The target is a HIT family protein from Bacillaceae.

Target sequence: METCIFCEIIHKKAEAYIIYENELVCCFLDKFPINKGHVLVVPKKHYQEFSEVDGKSLNEVILISQKVAISLENLLNTDGITIMQENGIFKDVEHYHMHIIPRFKGDGFSW

Starting binder, a nanobody, numbered sequentially rather than by an antibody scheme: DVQLVESGGGLVQPGGSLRLSCAASESISKYYLMAWYRQGPGEQRELVAVIFSDDSTNYADSVKGRFTISRDNAKNMVYLLMSNLRPEDTAVYYCNRDLLGPWGQGTQVTVSS

Predicted starting complex, target first:
């Protein structure tokens, strides 16, 4: 109904700290990060649910998520990485996305 | 869109110093991070130093205490001050704002007696 904020970021109509993008995916910092370096890996095509994502886009999201996680571990000297996604009523934006969350001992994050 | 050009490399004796420069074609004040990487002969490219938008920094263990990353947002420049250089610091040095590339041509640093 209204415009999708992730689509606006992808099309450069809204501001975000874009860290990487290619033909299929766009990676940018979460506006309300759980920890420093919290990145979203987002397919450029608008899918609402994980189950709707075409195979090529899904593969690219996973591959780029792995590379982003490795880079963040090095850049931030992390104790770990949480990779997660939510679907259905629990996601806060109706555009499928993967969270890459740097983790540190004592950071207070839990599921 | 963004062009990053590395410069300042050269031949230096062990114990010497160099300052590398990274010139950006646009404002760097909006970037989350800027980083220096290096790739030695036959080696994988590795992170050397990073500076974040809040000016916090991180360094590879091998260079802590010897290298300093800094930036000048007004000049759109990122610097790597390298002190007490060792032969194992010999590499092509690259600056980057993106986690995964693309990479420029870099600047060669050679530490040799």
């Amino acid at each position: 109904m209204e415009t999708c904020i992730f689509c606006e970021i992808i099309h450069k109509k809204a501001e975000a700290y874009i860290i990487y993008e290619n033909e299929l995916v766009c990676c940018f910092l979460d506006k309300f990060p759980i920890n420093k370096g919290h990145v979203l890996v987002v397919p450029k095509k608008h899918y609402q649910e994980f189950s709707e994502v075409d195979g090529k886009s899904l593969n690219e999201v996973i591959l780029i998520s792995q590379k982003v996680a490795i880079s963040l571990e090095n850049l931030l000297n992390t104790d770990g990485i949480t990779i997660m996604q939510e679907n259905g009523i629990f996601k806060d934006v109706e555009h499928y996305h993967m969270h890459i969350i740097p983790r540190f001992k004592g950071d207070g994050f839990s599921w | 869109d963004v062009q990053l050009v590395e410069s300042g490399g050269g031949l230096v004796q062990p114990g010497g110093s160099l300052r590398l420069s990274c010139a950006a074609s646009e404002s760097i004040s909006k970037y989350y991070l800027m980083a220096w990487y290096r790739q030695g002969p036959g080696e994988q490219r590795e992170l050397v130093a990073v500076i974040f938008s809040d000016d916090s920094t991180n360094y590879a263990d091998s260079v802590k205490g010897r290298f300093t990353i800094s930036r000048d947002n007004a000049k759109n420049m990122v610097y790597l001050l390298m002190s007490n250089l060792r032969p194992e610091d010999t590499a092509v040095y690259y600056c980057n704002r993106d986690l995964l590339g693309p990479w420029g041509q870099g600047t060669q640093v050679t530490v040799s007696s």

All structures described here are computed, as is every judgment that a mutation strengthens, weakens or preserves binding; nothing was measured.

Trial 1. The starting design is the reference, meaning the best design so far. With R97→F and L99→W in the binder's CDR3, is predicted binding better, worse or the same?

Result: About the same, so the reference stays. Binder R97 only grazes target I18, and phenylalanine finds no lasting partner in its place. Binder L99 lies against target I19, S71, L72 and L75, a mostly hydrophobic patch. Tryptophan keeps I19, L72 and L75 and exchanges S71 for V39. The patch seems able to accommodate a large ring, though the two mutations together bring no net gain.

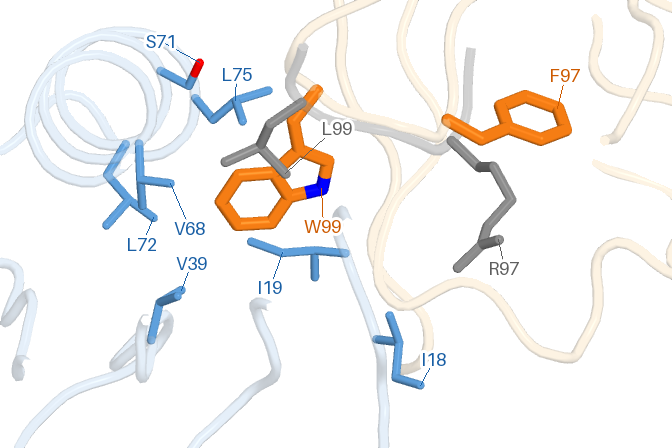
Binder mutations R97→F and L99→W with target I18, I19, V39, V68, S71, L72 and L75; in the close-ups, old side chains are gray, new ones orange and target residues blue. Throughout, dashed lines are the polar contacts of just the one model drawn; the text follows the consensus of the predictions, so the two can differ.

Trial 2. Would a variant with N58→F in the binder's CDR2 be preferred over the reference for engaging the target?

Result: No, the reference is predicted to bind better. Binder N58 makes a hydrogen bond to the backbone of target L75. A phenyl ring has no polar group to offer that backbone, and the variant cannot be placed on the target with confidence. Losing the hydrogen bond is a plausible cause.

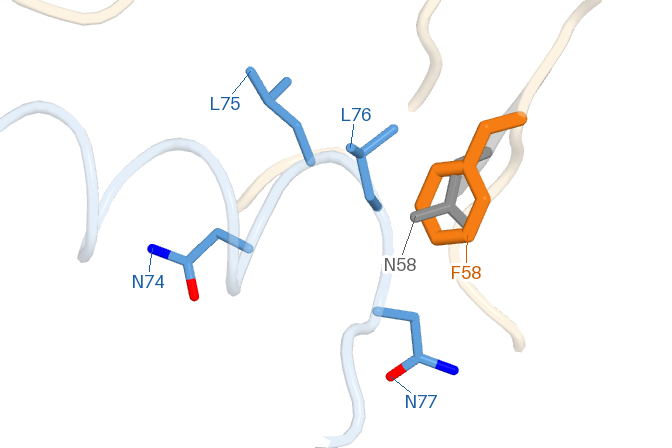
Binder mutation N58→F beside target N74, L75, L76 and N77.

Trial 3. Does N58→L, at the same binder position, disrupt association with the target?

Result: Yes, predicted association is weakened, and no reliable binding arrangement emerges. Leucine is close to asparagine in size and shape, but its side chain cannot hydrogen bond to the backbone of target L75. This suggests that the missing amide matters more here than the bulk of the replacement.

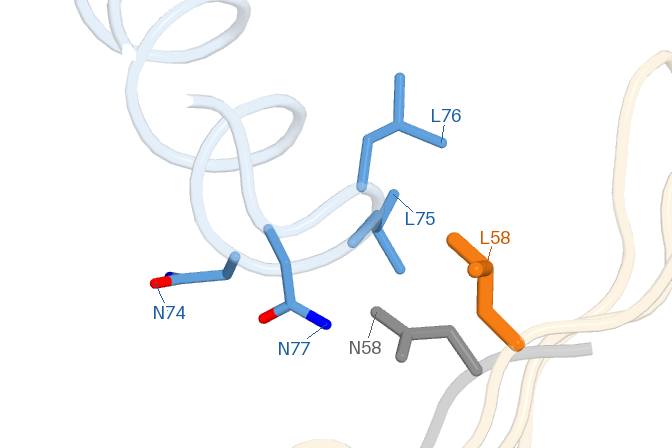
Binder mutation N58→L with target residues N74 through N77.

Trial 4. Which tag fits the binder carrying both Y32→L in CDR1 and L99→I in CDR3: better, worse or tie?

Result: Worse, by prediction. Binder Y32 rests against target L29 and hydrogen bonds to the backbone of target G37, while binder L99 occupies the patch around target I19 and L75. Leucine at 32 gives up both the ring and the hydroxyl, whereas isoleucine at 99 only moves a branch point. The model is unsure how this variant sits, and this trial alone cannot divide the loss between the mutations.

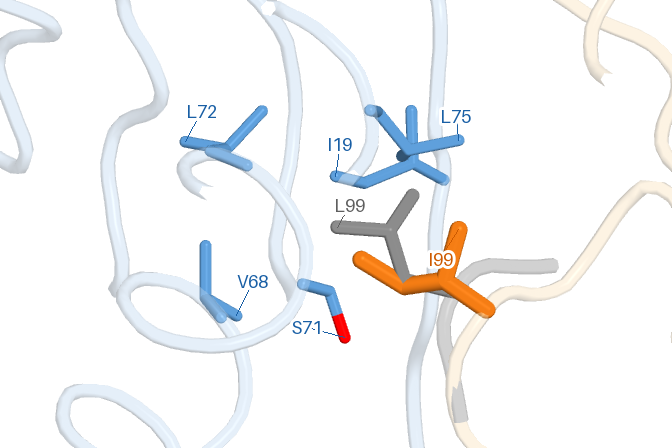
The binder's L99→I mutation among target I19, V68, S71, L72 and L75.

Trial 5. Is the variant with D54→Y in the binder's CDR2 better, worse or the same as the reference for binding the target?

Result: Far worse in the prediction. Binder D54 forms a salt bridge with target K36, a lysine that binder S56 and F52 also contact. Tyrosine replaces the small, negatively charged side chain with a large neutral one, and no convincing complex is found. The lysine probably needs an opposite charge nearby.

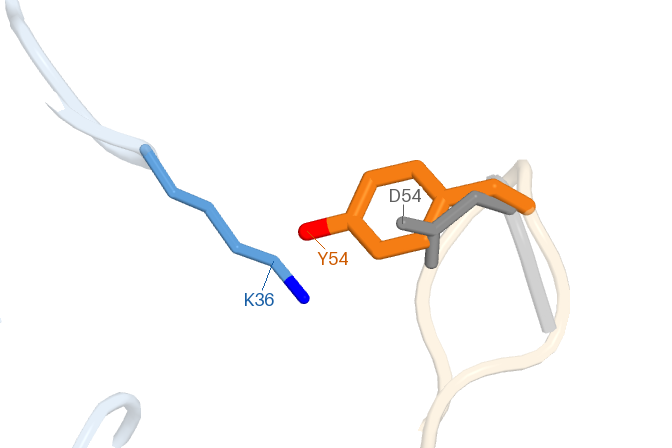
Binder mutation D54→Y near target K36, with the variant laid onto the earlier design's pose.

Trial 6. Would the binder with N58→V in CDR2 be favored over the reference?

Result: No, computed binding is better for the reference, and the variant's placement is uncertain. Valine is compact, but like phenylalanine and leucine it cannot replace the hydrogen bond to the backbone of target L75. Nonpolar side chains of quite different sizes all lose ground, which points to a need for polarity at binder position 58.

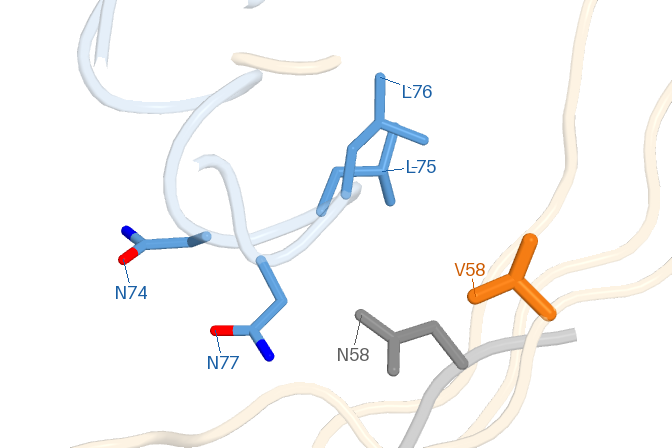
Binder mutation N58→V next to target N74, L75, L76 and N77.

Trial 7. Does D54→E in the binder's CDR2 disrupt its association with the target?

Result: No, predicted association is essentially unaffected, and the reference is kept. Glutamate forms the salt bridge with target K36 just as aspartate does. It is longer by a methylene group, which the flexible lysine can presumably accommodate. Charge appears to count for more than exact reach.

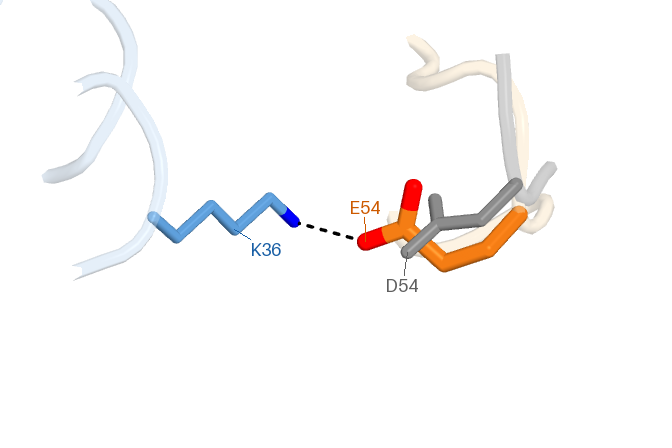
Binder mutation D54→E and target K36.

Trial 8. Does V50→Q in the binder's CDR2 earn the tag better, worse or tie?

Result: Worse, and by a large predicted margin. Binder V50 sits against target L75, which binder L47 and L99 also help to cover. Glutamine brings a longer side chain and a polar amide into this hydrophobic cluster, and the variant has no dependable position on the target. Either its length or its polarity could be at fault.

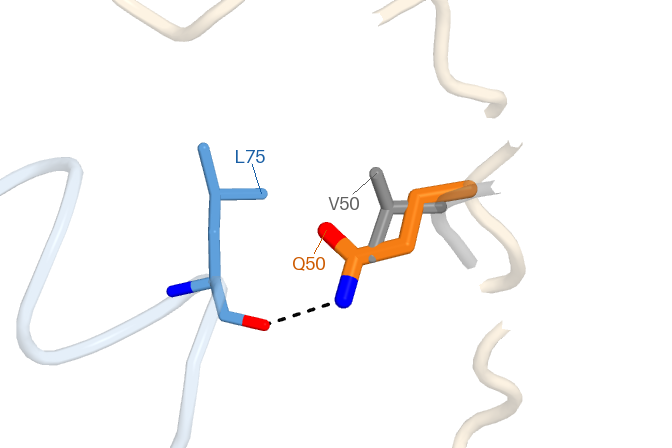
Binder mutation V50→Q beside target L75.

Trial 9. With L99→I alone in the binder's CDR3, is binding expected to be better, worse or the same?

Result: Better in the prediction, and this variant becomes the reference. Like leucine, isoleucine touches target I19, S71 and L75, but it trades L72 for V68 and gains a hydrogen bond to S71 that involves the backbone. Branching closer to the main chain may seat the loop more favorably while keeping the side chain hydrophobic. Since L99→I helps on its own, the loss in trial 4 most likely comes from Y32→L.

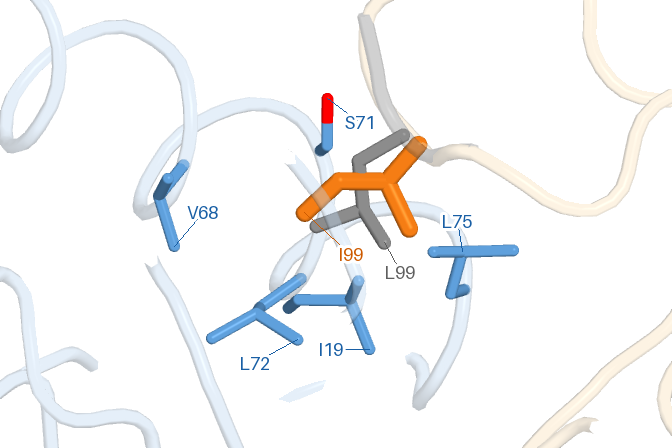
Binder mutation L99→I with target I19, V68, S71, L72 and L75.

Trial 10. Would F52→S in the binder's CDR2 be preferred over the reference, which now carries I99?

Result: No, the reference is predicted to bind far better. Binder F52 lies against target K36, L75 and L76, where its ring can cover both the leucines and the hydrocarbon stem of the lysine. Serine is too small and polar to do the same, which probably explains why the model cannot settle on a complex.

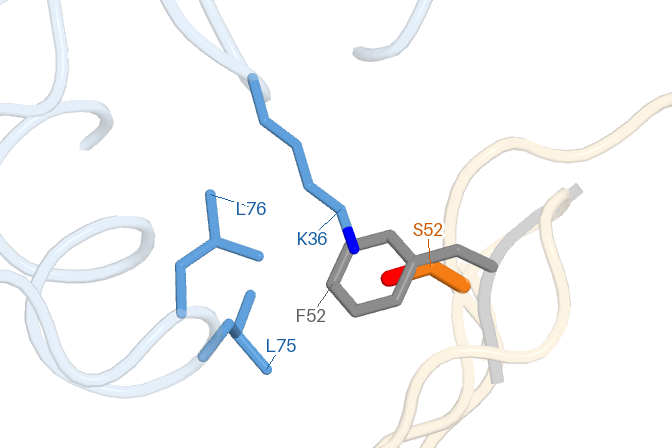
Binder mutation F52→S with target K36, L75 and L76.

Trial 11. Do Y31→F and L33→Y, made together in the binder's CDR1, disrupt association?

Result: No, predicted association is promoted, and both mutations join the reference. Binder residue 31 only brushes target Y17, whether it is tyrosine or phenylalanine. Binder L33 hardly reaches target L75, but the longer tyrosine packs against it. CDR3 adjusts as well: binder I99 gains target Y20 and leaves L75, and binder L100 loses target I64. The ring at 33 is an appealing explanation, but neither mutation is tested alone, so the gain belongs to the pair.

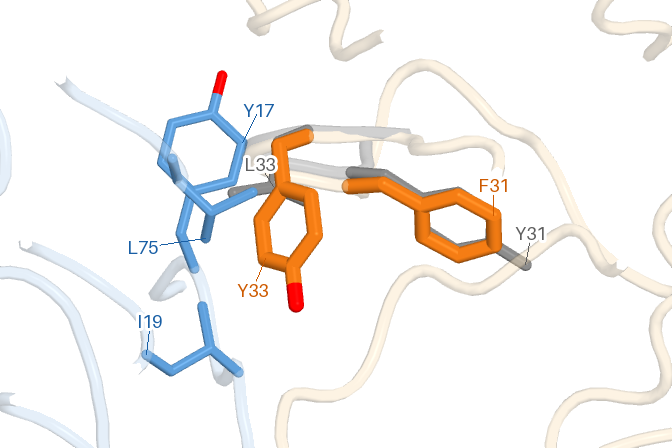
Binder mutations Y31→F and L33→Y with target Y17, I19 and L75.

Trial 12. How should D98→V in the binder's CDR3 be tagged: better, worse or tie?

Result: Better, as modelled, so V98 is carried forward in the reference. Binder D98 rests against target Y20, whereas valine rests against target I19, and binder Y32 gives up its own contact with I19. Shielding a charge from water is costly without an opposite charge to pair with, so a small hydrophobic side chain probably suits this nonpolar stretch of target strand better.

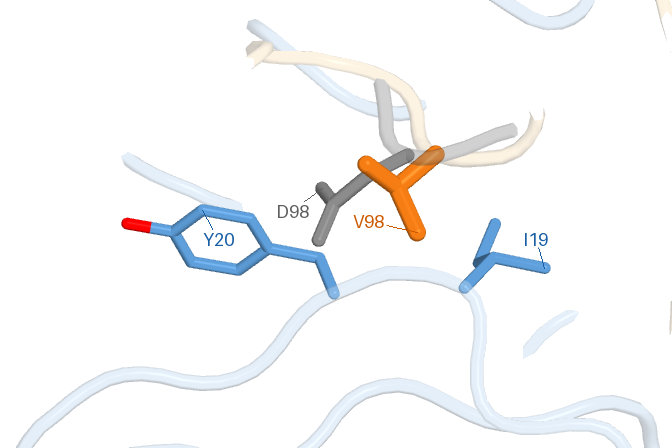
Binder mutation D98→V beside target I19 and Y20.

Trial 13. Is the variant with Y32→S in the binder's CDR1 better, worse or the same for binding the target?

Result: Far worse by prediction, with no trustworthy placement of the binder. In the reference, binder Y32 packs against target Y17, L29 and G37 and hydrogen bonds to the backbone of G37. Serine retains a hydroxyl but holds it much closer to the main chain, with no ring to fill the space. A hydroxyl without tyrosine's reach and surface appears to be of little use here.

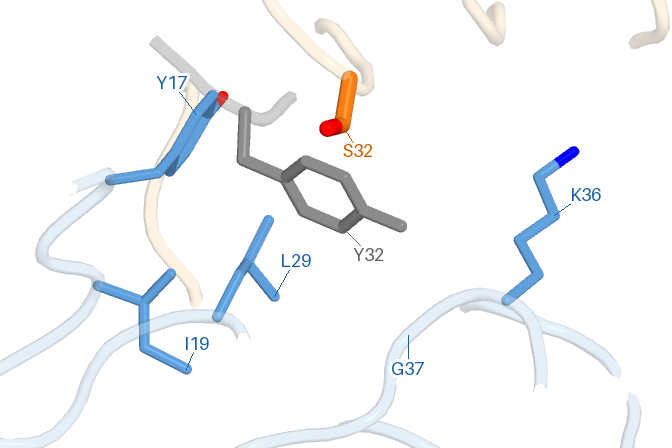
Binder mutation Y32→S with target Y17, I19, L29, K36 and G37.

Trial 14. Would Y32→V, at the same binder position, be preferred over the reference?

Result: No, computed binding strongly favors the reference. Valine still touches target Y17 and L29 and makes a backbone hydrogen bond with Y17, but it loses G37 altogether. Elsewhere, binder F52 leaves target L75, the salt bridge from binder D54 to target K36 breaks, and binder I99 moves from target Y20 to I19. Together with the leucine and serine variants, this suggests that tyrosine's span to G37 helps position the whole binder.

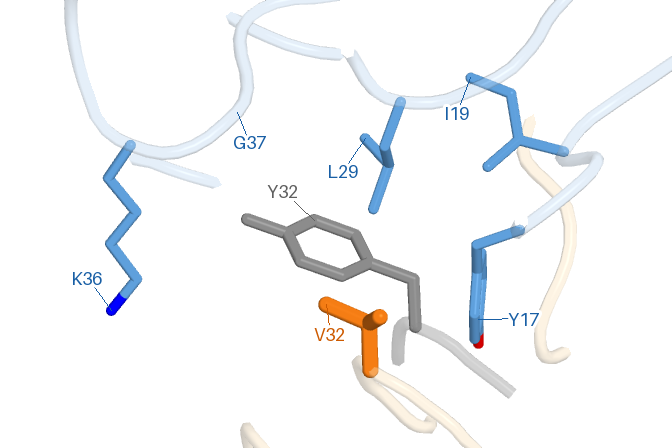
Binder mutation Y32→V among target Y17, I19, L29, K36 and G37.

Trial 15. Does Y33→A in the binder's CDR1 disrupt its association with the target?

Result: Yes, predicted association is severely disrupted, and the complex cannot be modelled with confidence. Binder Y33 packs against target L75, which alanine's methyl group is unlikely to reach. Side-chain bulk at 33 seems important to this design, although that does not show how much L33→Y contributes in trial 11.

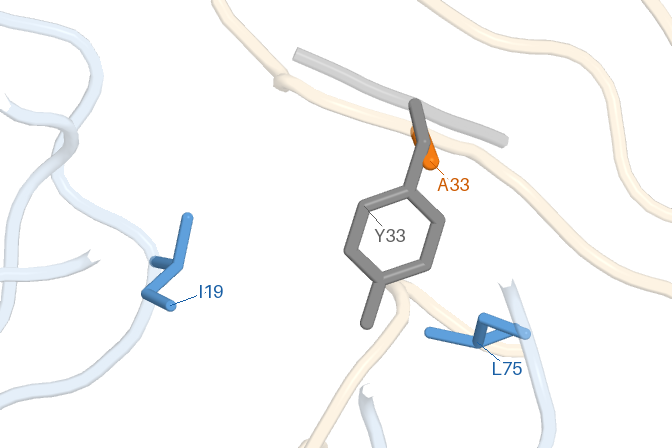
Binder mutation Y33→A with target I19 and L75.

Trial 16. Which tag goes with V50→I in the binder's CDR2: better, worse or tie?

Result: Worse, with a large predicted loss. Isoleucine touches target L75 just as valine does, but its neighbors suffer. Binder L47, in the framework, loses target N74, binder F52 loses target L75, and binder N58 loses its hydrogen bond to the L75 backbone. The added carbon may wedge the surfaces apart. Since glutamine is also larger than valine and also fares badly, space at 50 looks tight.

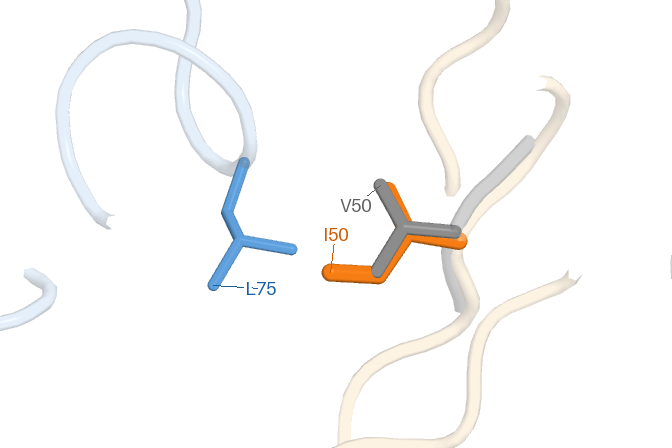
Binder mutation V50→I against target L75.

Trial 17. With F31→W in the binder's CDR1, is binding expected to be better, worse or the same?

Result: Far worse in the prediction. Either ring only skims target Y17, so the contacts at binder position 31 do not explain the loss. Elsewhere, binder Y32 gains a backbone hydrogen bond with target Y17, binder I99 shifts from target Y20 to I19, and binder F52 loses target L75. Similar changes accompany Y32→V, hinting that tryptophan disturbs how the binder sits.

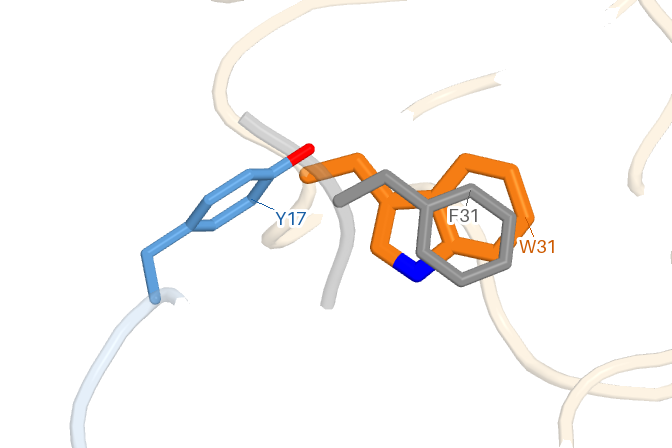
Binder mutation F31→W near target Y17.

Trial 18. Would D54→I in the binder's CDR2 be favored over the reference for engaging the target?

Result: No, the reference is expected to bind far better. Isoleucine cannot form the salt bridge with target K36, and the variant's binding arrangement is left unresolved. Both neutral replacements at 54 lose heavily while glutamate ties, so the negative charge is the likely requirement.

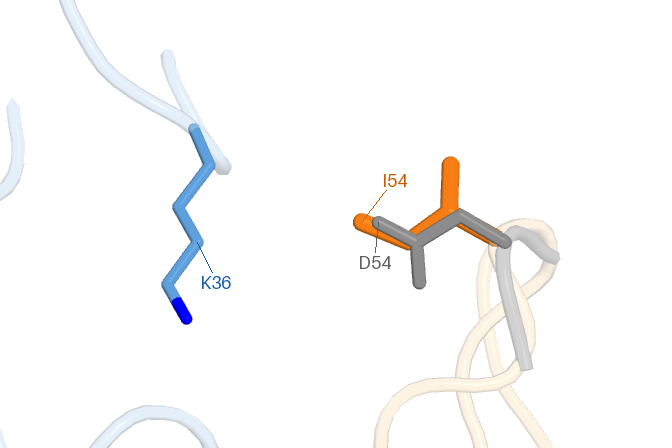
Binder mutation D54→I beside target K36.

The best design overall is the reference reached in trial 12, carrying Y31→F, L33→Y, D98→V and L99→I. It is predicted to bind far better than the starting design, and its interface is modelled with confidence.

Final sequence: DVQLVESGGGLVQPGGSLRLSCAASESISKFYYMAWYRQGPGEQRELVAVIFSDDSTNYADSVKGRFTISRDNAKNMVYLLMSNLRPEDTAVYYCNRVILGPWGQGTQVTVSS

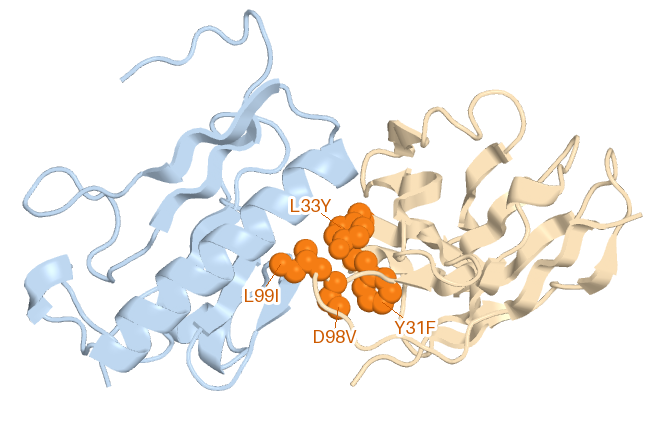
The whole final complex, with the target pale blue, the binder pale orange and the side chains that differ from the start shown as orange spheres.

The predictions favor a binder that closely surrounds target L75, using L47, a small valine at 50 and aromatic rings at 33 and 52, while asparagine at 58 hydrogen bonds to that leucine's backbone. Target K36 calls for an acid at binder position 54, either aspartate or glutamate, alongside the hydrogen bond from binder S56. Tyrosine is favored at binder position 32, where it packs against target Y17 and L29 and reaches the backbone of G37.

In CDR3, the predictions favor hydrophobic side chains branched close to the main chain. Binder V98 meets target I19, and binder I99 packs against target Y20, V68 and S71 while making a backbone-to-backbone hydrogen bond with I19. Binder L100 covers target Y20 and K67, although it, like binder L47 and S56, is never varied.

The computed outcomes argue against shrinking the binder's aromatic side chains at 32, 33 or 52, enlarging the valine at 50, removing the charge at 54, placing a nonpolar residue at 58, or putting tryptophan at 31.